# Side-chain replacements in a minibinder against a phage transglycosylase

The target was a transglycosylase from unclassified Caudoviricetes.

Target sequence: MKRVKKTKLMTKKKNKLNNQPKKESTQTFKVNCDHCEHKFDLTSKQIISKHIEKGVEWRFFECPKCHYRFTTYVGNKEIENLIRFRNTCRAKMKQELQKGAAANQNTYHSYRIQDEQAGHKISGLMAKLKKEINIEKREKEWVSI

Starting binder sequence: PRRLFQAAIDAVIELAEESGEDVDEAIYRFLSLFFAGSPDEEYREALQEALDEKGFDIDDYLP

The two are predicted to dock like this:
């Protein structure tokens, strides 16, 4: 089953919800640590971002028991620029598809190819960057037994 | 961390279905908050596998 990714954005104003306990804006997910099997609650507030040498950003969260660090993102300026480029390609592909029968197939396929090439380049750059910063050592730095 | 992300995806979908929230928006929000919309490529496979089991395509939510 294919789902349409775009949902019409509707702004809903809830006028009177003060009668109920306030919902937290941050969702909590119950997970098990893949490293030590500890059960804990995961929220986005636990994401830590560190800047490492030469403009590298490392984002991770840490198991509260064993302190293993689970990397969610490693990037630098080049990777950020490629991500923006992919967003542009996908926006232009979407615009072309919205033309229906008037769509230019060469234009669409040109952006699709560029998007795919950028994705492959990001993958290679991330792998190289993770090796350069020794991500495996950083992930285990504070692991306790 | 394949099992951890699979559990998280399952929870995201279940919570959205229980609350009546649009599941596509919930998945997009999760990937944006935790992965900045660009997950580590090695983790992308685990996320895609979890989404595939539920009938979703990760490419609908990532750049």
């Amino acid at each position: 089953m294919k789902r349409v990714k775009k949902t019409k954005l509707m702004t809903k104003k809830k006028n009177k919800l003060n009668n109920q306990p306030k919902k937290e804006s941050t969702q909590t997910f119950k997970v098990n640590c893949d490293h030590c099997e500890h059960k804990f609650d995961l929220t986005s507030k636990q994401i830590i971002s560190k800047h490492i040498e030469k403009g590298v950003e490392w984002r991770f969260f840490e198991c509260p028991k064993c302190h293993y660090r689970f990397t969610t993102y490693v990037g630098n300026k080049e990777i950020e620029n490629l991500i923006r480029f992919r967003n542009t390609c996908r926006a232009k592909m979407k615009q072309e598809l919205q033309k229906g029968a008037a769509a230019n197939q060469n234009t669409y396929h040109s952006y699709r190819i560029q998007d795919e090439q950028a994705g492959h380049k990001i993958s290679g750059l991330m792998a190289k960057l993770k090796k350069e910063i020794n991500i495996e050592k950083r992930e285990k730095e504070w692991v306790s037994i | 961390p394949r099992r951890l992300f699979q559990a998280a995806i399952d929870a995201v979908i279940e919570l959205a279905e229980e609350s009546g929230e649009d599941v596509d928006e919930a998945i997009y929000r999760f990937l944006s908050l935790f992965f900045a919309g660009s997950p580590d490529e090695e983790y992308r496979e685990a996320l895609q596998e979890a989404l595939d089991e539920k009938g979703f395509d990760i490419d609908d939510y990532l750049p």

All structures and binding effects here were computed rather than measured, and may be mistaken.

## The second helix and the chain ends

Round 1 made F34Q+S38Y+Y61F. Binder F34 lay against target F29, L42, T43, S44 and I47, with a backbone hydrogen bond to T72; S38 touched target I83, and Y61 had no regular partner. Predicted affinity fell sharply relative to the parent sequence, the best design so far, which was retained. No reliable pose emerged. Losing a well-packed aromatic ring was a plausible cause, though the replacements were not separated.

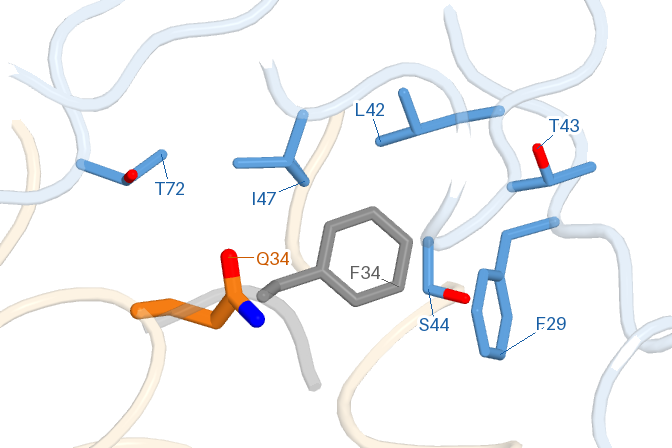
F34Q beside target F29, L42, T43, S44, I47 and T72, with the old side chain gray, the new one orange and target residues blue. The close-ups each come from a single predicted structure, whose polar contacts are dashed; a bond that most other predictions lack is treated as absent in the text.

Round 2 tried R2K in the binder's N-terminal loop, where arginine made a backbone hydrogen bond with target D34. The complex was predicted to be about as tight as before, and arginine stayed. Lysine preserved both the bond and the charge.

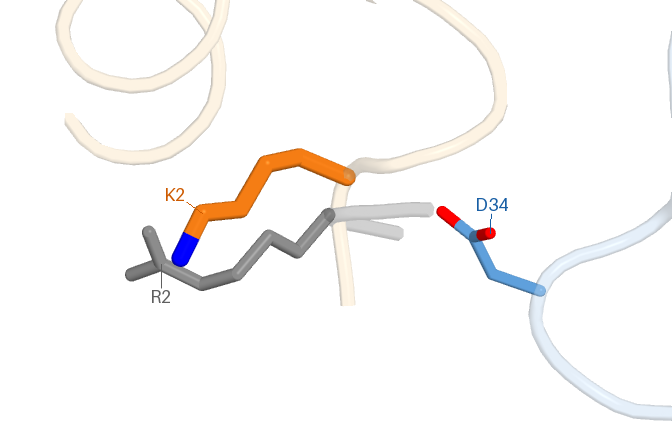
R2K beside target D34.

Round 3 made L4V in the same loop, where leucine touched target V31 and F61 and had a backbone hydrogen bond with D34. For this variant predicted affinity rose, and it became the parent sequence. In a shifted pose, valine kept that packing, reached target F70 and paired backbone to backbone with N32. Binder R2 gained a salt bridge to target D34 and contacts with Y68, while P1 left target F70 and R3 lost its bridge to D34. Beta-branched residues favor an extended backbone, which may have suited pairing with the target strand.

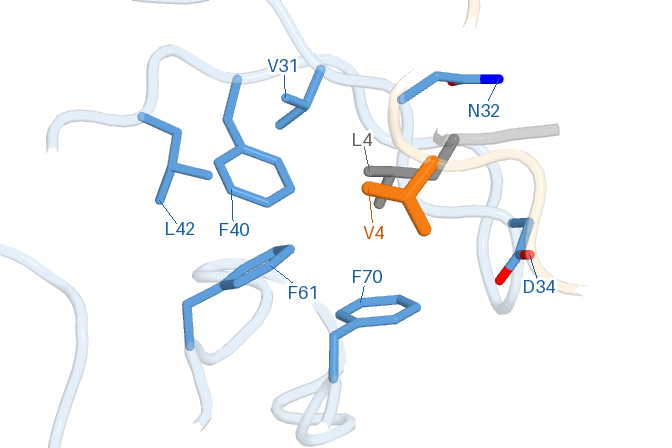
L4V among target V31, N32, D34, F61 and F70.

Round 4 tested P63I at the binder's C-terminus, which only grazed target R86, N87 and R90. It tied with the parent sequence on predicted binding and was set aside. The pose shifted, and isoleucine met target R86 through packing and a backbone hydrogen bond, apparently worth little at a chain end.

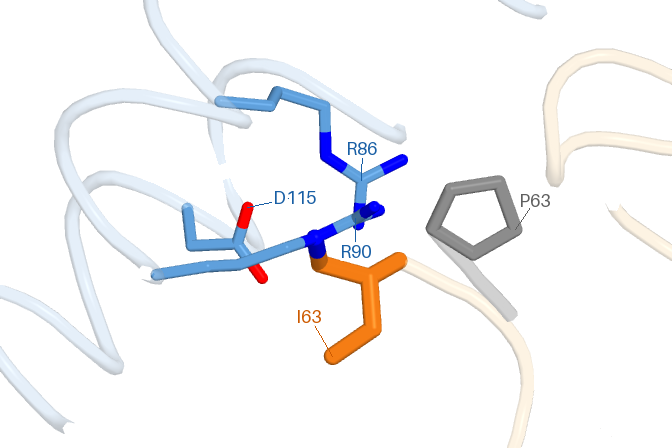
P63I near target R86, R90 and D115, with the old binder laid onto the new pose.

Round 5 made F30L in the binder's second helix, where the ring rested on target F29. With leucine in place, predicted binding fell steeply. The complex could not be modelled reliably, but this lone replacement suggested that hydrophobicity was not enough without the ring's size or shape.

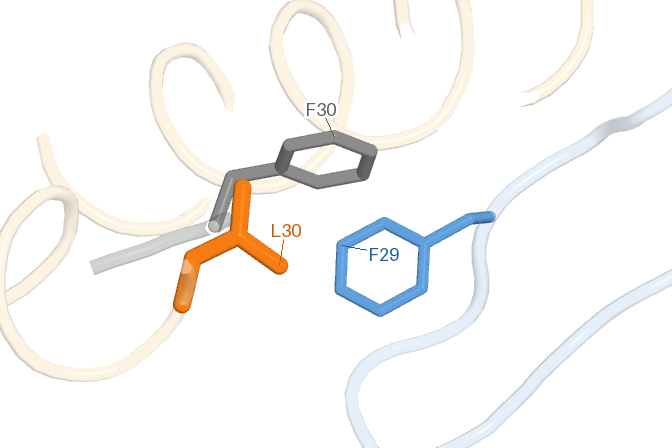
F30L beside target F29.

## The strand edge at target N32

Round 6 tried V4I, at the valine lying on target V31, F61 and F70 and paired with N32. The computed consequence for complex formation was negligible, so valine stayed. Isoleucine, also beta-branched, kept the pairing and extended its packing to target N32, C33 and F40, without evident benefit.

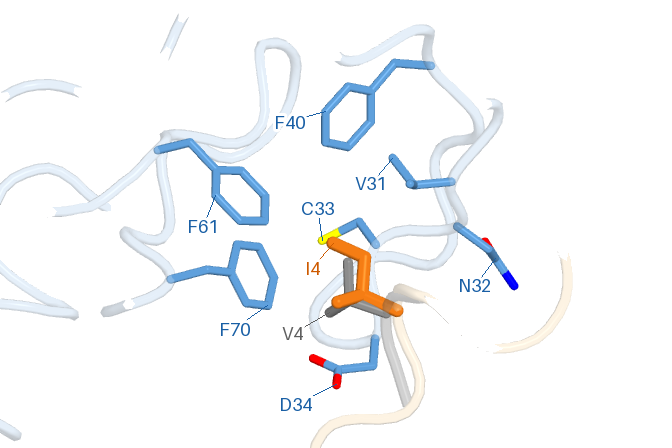
V4I among target V31, N32, C33, F40, F61 and F70.

Round 7 made V4H+G55D+L62T, changing that same valine, a glycine with no lasting contact, and a leucine with a backbone hydrogen bond to target R90. Predicted affinity decreased greatly. The pose shifted and threonine kept its bond. Histidine touched target V31 and bonded to the N32 backbone, but lost F61, F70 and the backbone pairing. A polar ring probably suited this hydrophobic patch poorly, although the other replacements may have contributed.

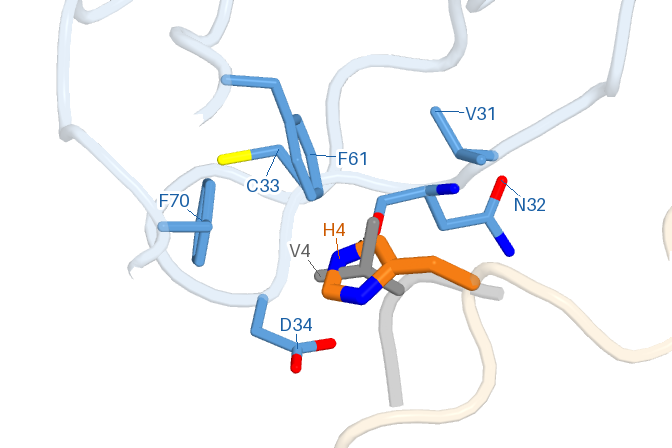
V4H near target V31, N32, F61 and F70.

## The central loop, third helix and flanking loops

Round 8 made A11N+A36P+S38R. Binder A11 had no regular partner, A36 brushed target R59, Y73 and I83, and S38 now brushed target R86 and M126. The complex was predicted to be much tighter, and all three entered the parent sequence. In a shifted pose, P36 rested on target Y73, R38 lay against target G119, and both R38 and binder E41 hydrogen-bonded to target S123; N11 remained free. Proline may have stiffened the loop while arginine reached the target helix, despite the like charge of target R86 nearby, but no replacement could be credited individually.

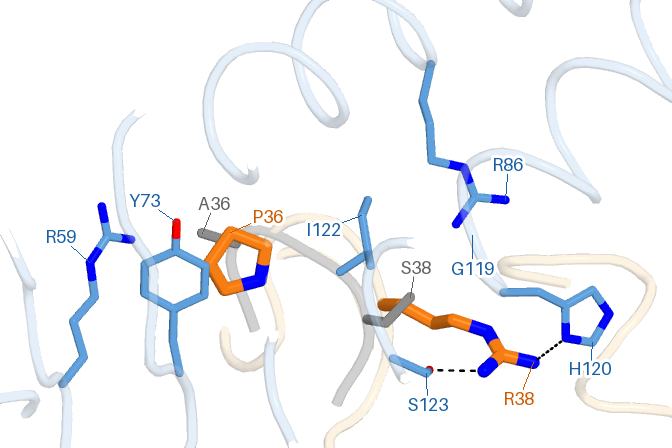
S38R and A36P near target R59, Y73, R86, G119 and S123.

Round 9 tested Y43Q in the third helix, where tyrosine lay on target T71 and hydrogen-bonded to its backbone. The variant's predicted affinity stayed level, and tyrosine was retained. Glutamine kept the bond without the packing, suggesting the ring was dispensable. The pose also moved, with binder P1 replacing R2 against target D34 and Y68.

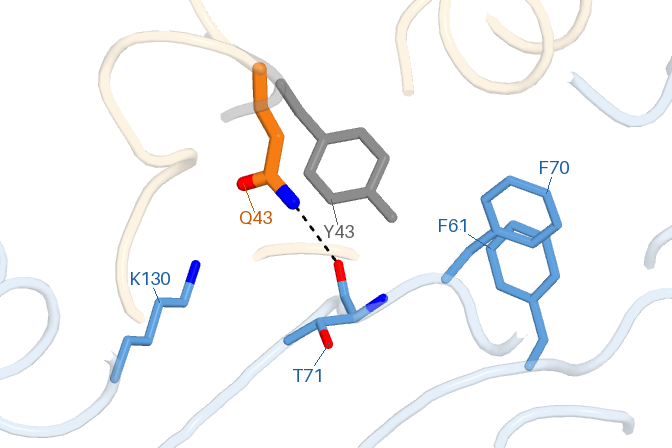
Y43Q near target F61, F70, T71 and K130.

Round 10 made R3S, where the binder had a backbone hydrogen bond with target D34. It lost to the parent sequence on predicted binding. That bond survived and others formed elsewhere, so the contacts did not explain the result; weaker attraction to the acidic D34 was one possibility.

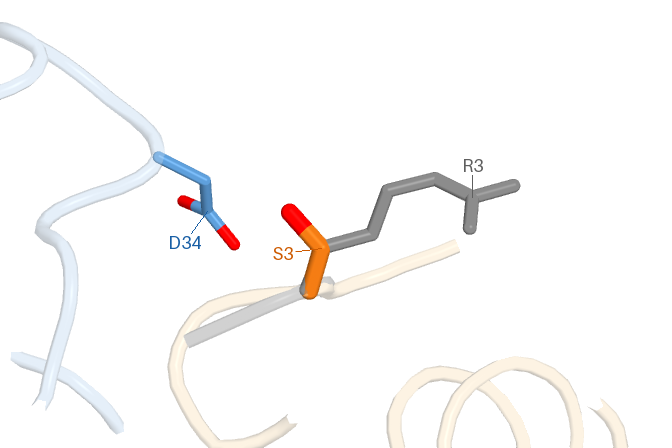
R3S beside target D34.

Round 11 combined E21D+L33M+Y43D. Binder E21 had no lasting contact, L33 touched target F29 and S44, and Y43 held target T71. With these in place, predicted binding fell sharply. The pose shifted, methionine lost target F29, and D43 exchanged target T71 for a salt bridge with K130. Either loss could have outweighed the new ion pair.

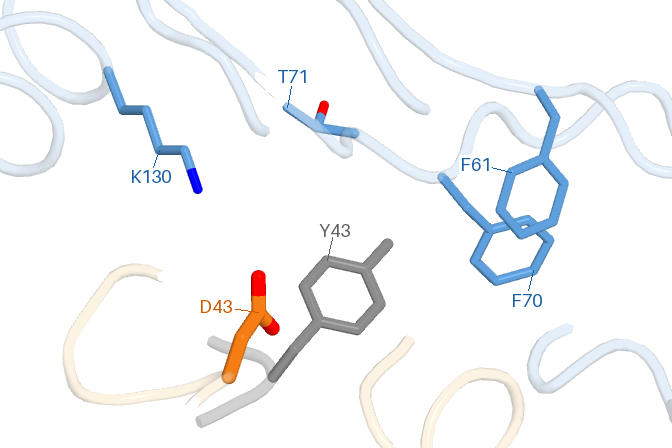
Y43D near target F61, F70, T71 and K130.

Round 12 tried F56L, at a loop phenylalanine that leaned on the target's R3. The computed consequence for complex formation was a gain, and the replacement was carried forward. Leucine itself had no persistent contact. Elsewhere, binder R2 gained a salt bridge to target E139, V4 a backbone hydrogen bond with target D34, and E25 a contact with target N15, while the bonds to target S123 disappeared. The benefit was presumably indirect.

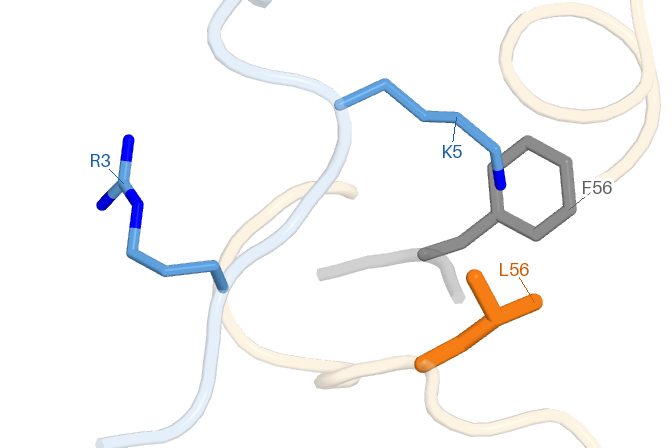
F56L near target R3 and K5.

## The N-terminal segment and the patch around target F29

Round 13 made A8M in the first helix, where alanine sat on target F29 and paired its backbone with that of K30. Predicted affinity decreased greatly against the parent sequence. Methionine reached target L42 and F61 instead, the pose shifted, and the backbone pairings with both target K30 and N32 were lost. The longer side chain probably kept the binder from seating closely against the strand.

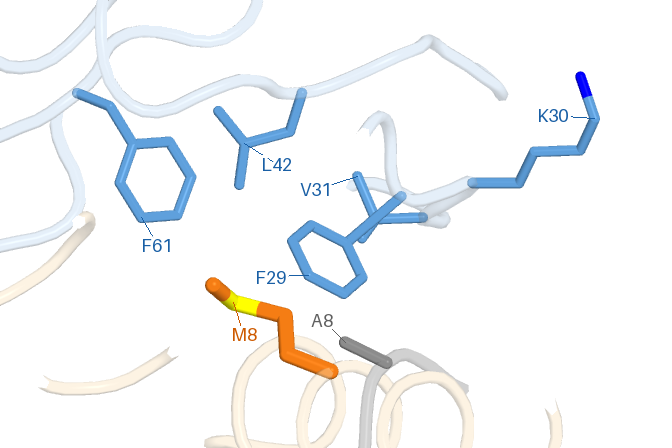
A8M among target F29, K30, V31, L42 and F61.

Round 14 tested P1S+A7D+A8M. Binder P1 skimmed target D34, A7 skimmed target K30 and N32, and A8 held target F29 and K30. The complex was predicted to be far looser. In the altered pose, D7 touched target V31 and bonded to the N32 backbone, and M8 met target F29, L42 and F61. Both backbone pairings vanished again, consistent with the effect of A8M alone.

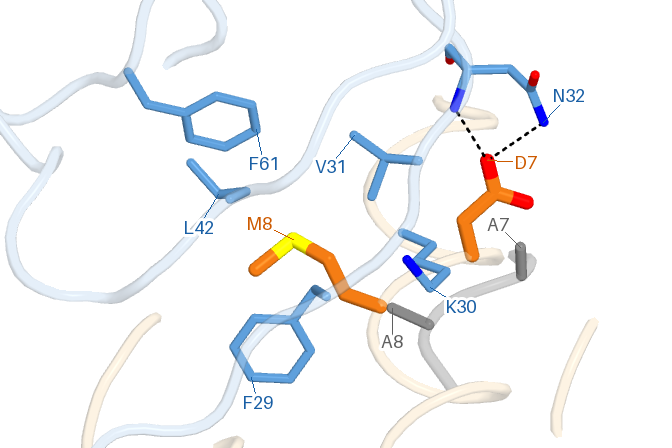
A8M and A7D among target F29, K30, V31, N32, L42 and F61.

Round 15 made R2A, at an arginine that now hydrogen-bonded to target Y68, lay on F70 and bridged to E139. For this variant, predicted affinity fell. Alanine made only a backbone hydrogen bond with target D34. Binder P1 moved onto target Y68 and F70, but apparently could not make up for the long, charged side chain.

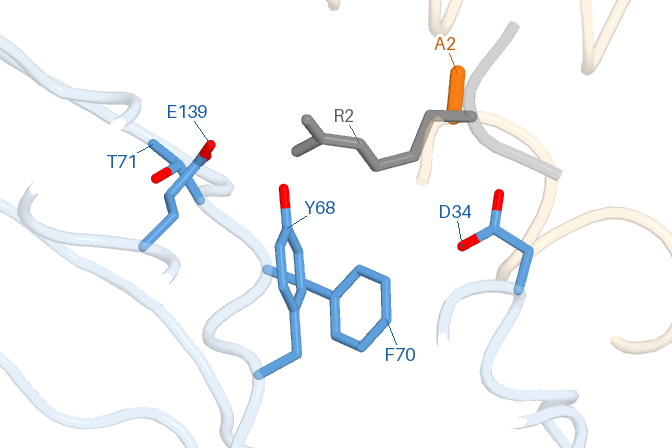
R2A near target D34, Y68, F70 and E139.

Round 16 combined A8M+L33I+P63N. Binder A8 and L33 both touched target F29, and P63 had a backbone hydrogen bond with target R86. The set lost heavily to the parent sequence on predicted binding. All three found packing partners: M8 on target F29 and V31, I33 on target F29 and S44, and N63 on target L17 and R90. Yet the pose shifted and both strand pairings broke, so A8M may have sufficed to cause the loss.

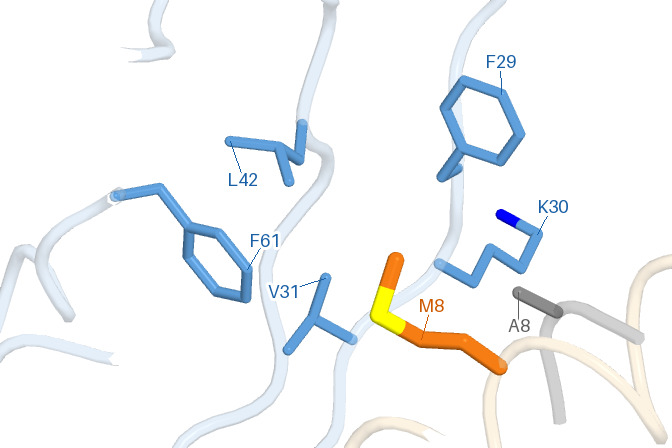
A8M near target F29, K30, V31, L42 and F61.

Round 17 made F34H+F35W+D57T. Binder F34 nestled among target F29, L42 and I47, F35 touched target T72, and D57 had no regular partner. With these replacements, predicted binding dropped steeply. No dependable pose was found, as in the earlier set that put a polar residue at position 34. That pointed toward F34, although the bulkier tryptophan or D57T could also have been responsible.

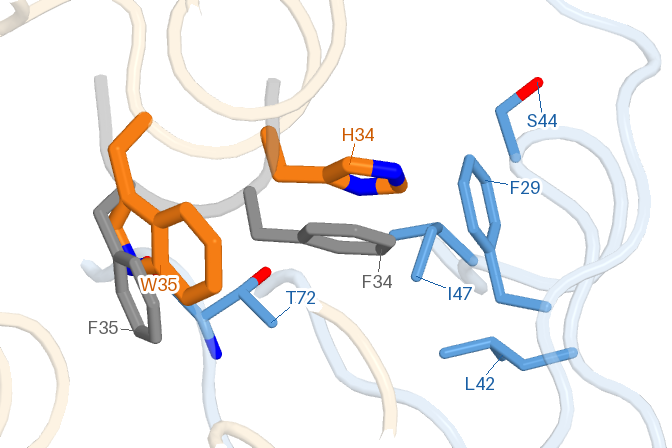
F34H and F35W near target F29, L42, S44, I47 and T72.

Round 18 tested P1S alone, at the proline that lightly touched target D34. It made no appreciable difference to predicted complex formation and was not kept. Serine touched D34 just as lightly, suggesting that this terminal side chain mattered little.

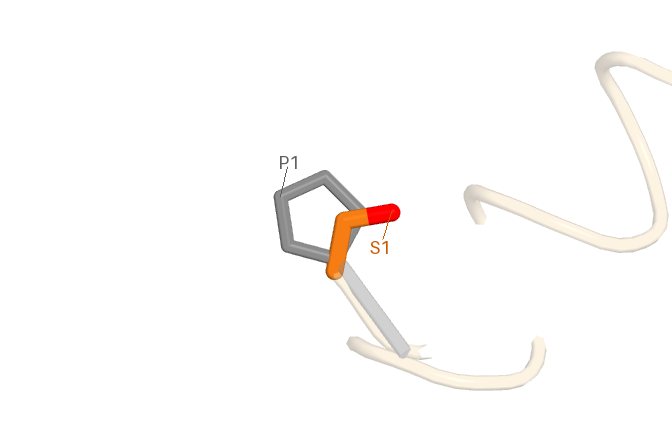
P1S, with no target residue close enough to be drawn.

Round 19 combined P1S+R2A+A8M, changing the residues that respectively grazed target D34, engaged Y68, F70 and E139, and held F29 and K30. Predicted affinity decreased greatly. In a shifted pose, S1 made only glancing contacts, A2 had no stable partner, and M8 lay on target F29 and V31, with both strand pairings gone. This fitted the separate losses from R2A and A8M.

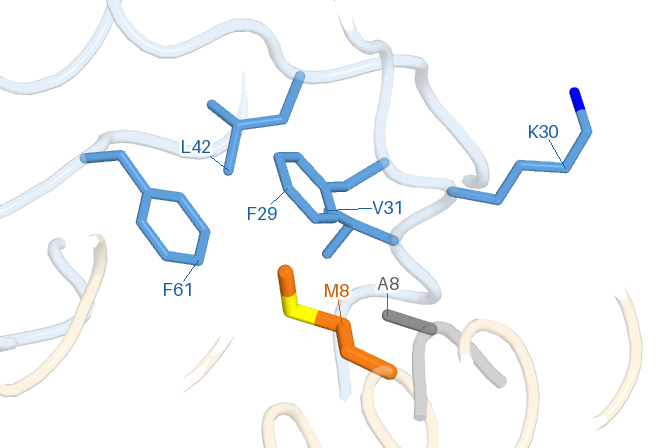
A8M beside target F29, K30, V31, L42 and F61.

## The whole interface

The best design carried L4V+A11N+A36P+S38R+F56L. It was predicted to bind far better than the starting binder, through a confidently modelled interface.

Final sequence: PRRVFQAAIDNVIELAEESGEDVDEAIYRFLSLFFPGRPDEEYREALQEALDEKGLDIDDYLP

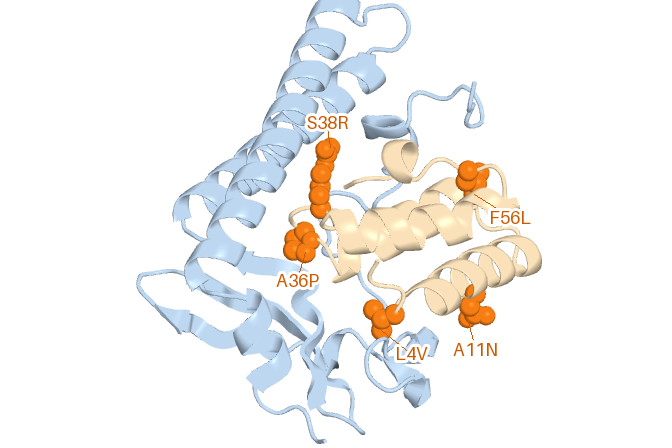
The final complex, with the target pale blue, the binder pale orange and side chains that differ from the start as orange spheres.

The predictions favored a binder that paired its backbone with the target strand at K30 and N32. That called for a beta-branched hydrophobic residue, valine or isoleucine, at binder position 4, facing target V31, F61 and F70, and a small alanine at position 8. Binder F5, V12, F30, L33 and F34 covered the adjoining hydrophobic surface around target F29 and L42. The case for phenylalanine was direct at position 30, but rested on combined replacements at 34.

Around this core, the models favored arginine over short side chains at binder positions 2 and 3, with lysine tolerated at 2 in the starting design. Position 43 accepted tyrosine or glutamine, both able to donate a hydrogen bond to the target T71 backbone. Binder P36 and R38 were favored as a set with N11, and leucine was preferred to phenylalanine at 56. The predictions argued against bulk at position 8, leucine at 30 and, less certainly, polar residues at 4 and 34. Above all, they disfavored extra side-chain packing bought at the cost of the backbone pairing.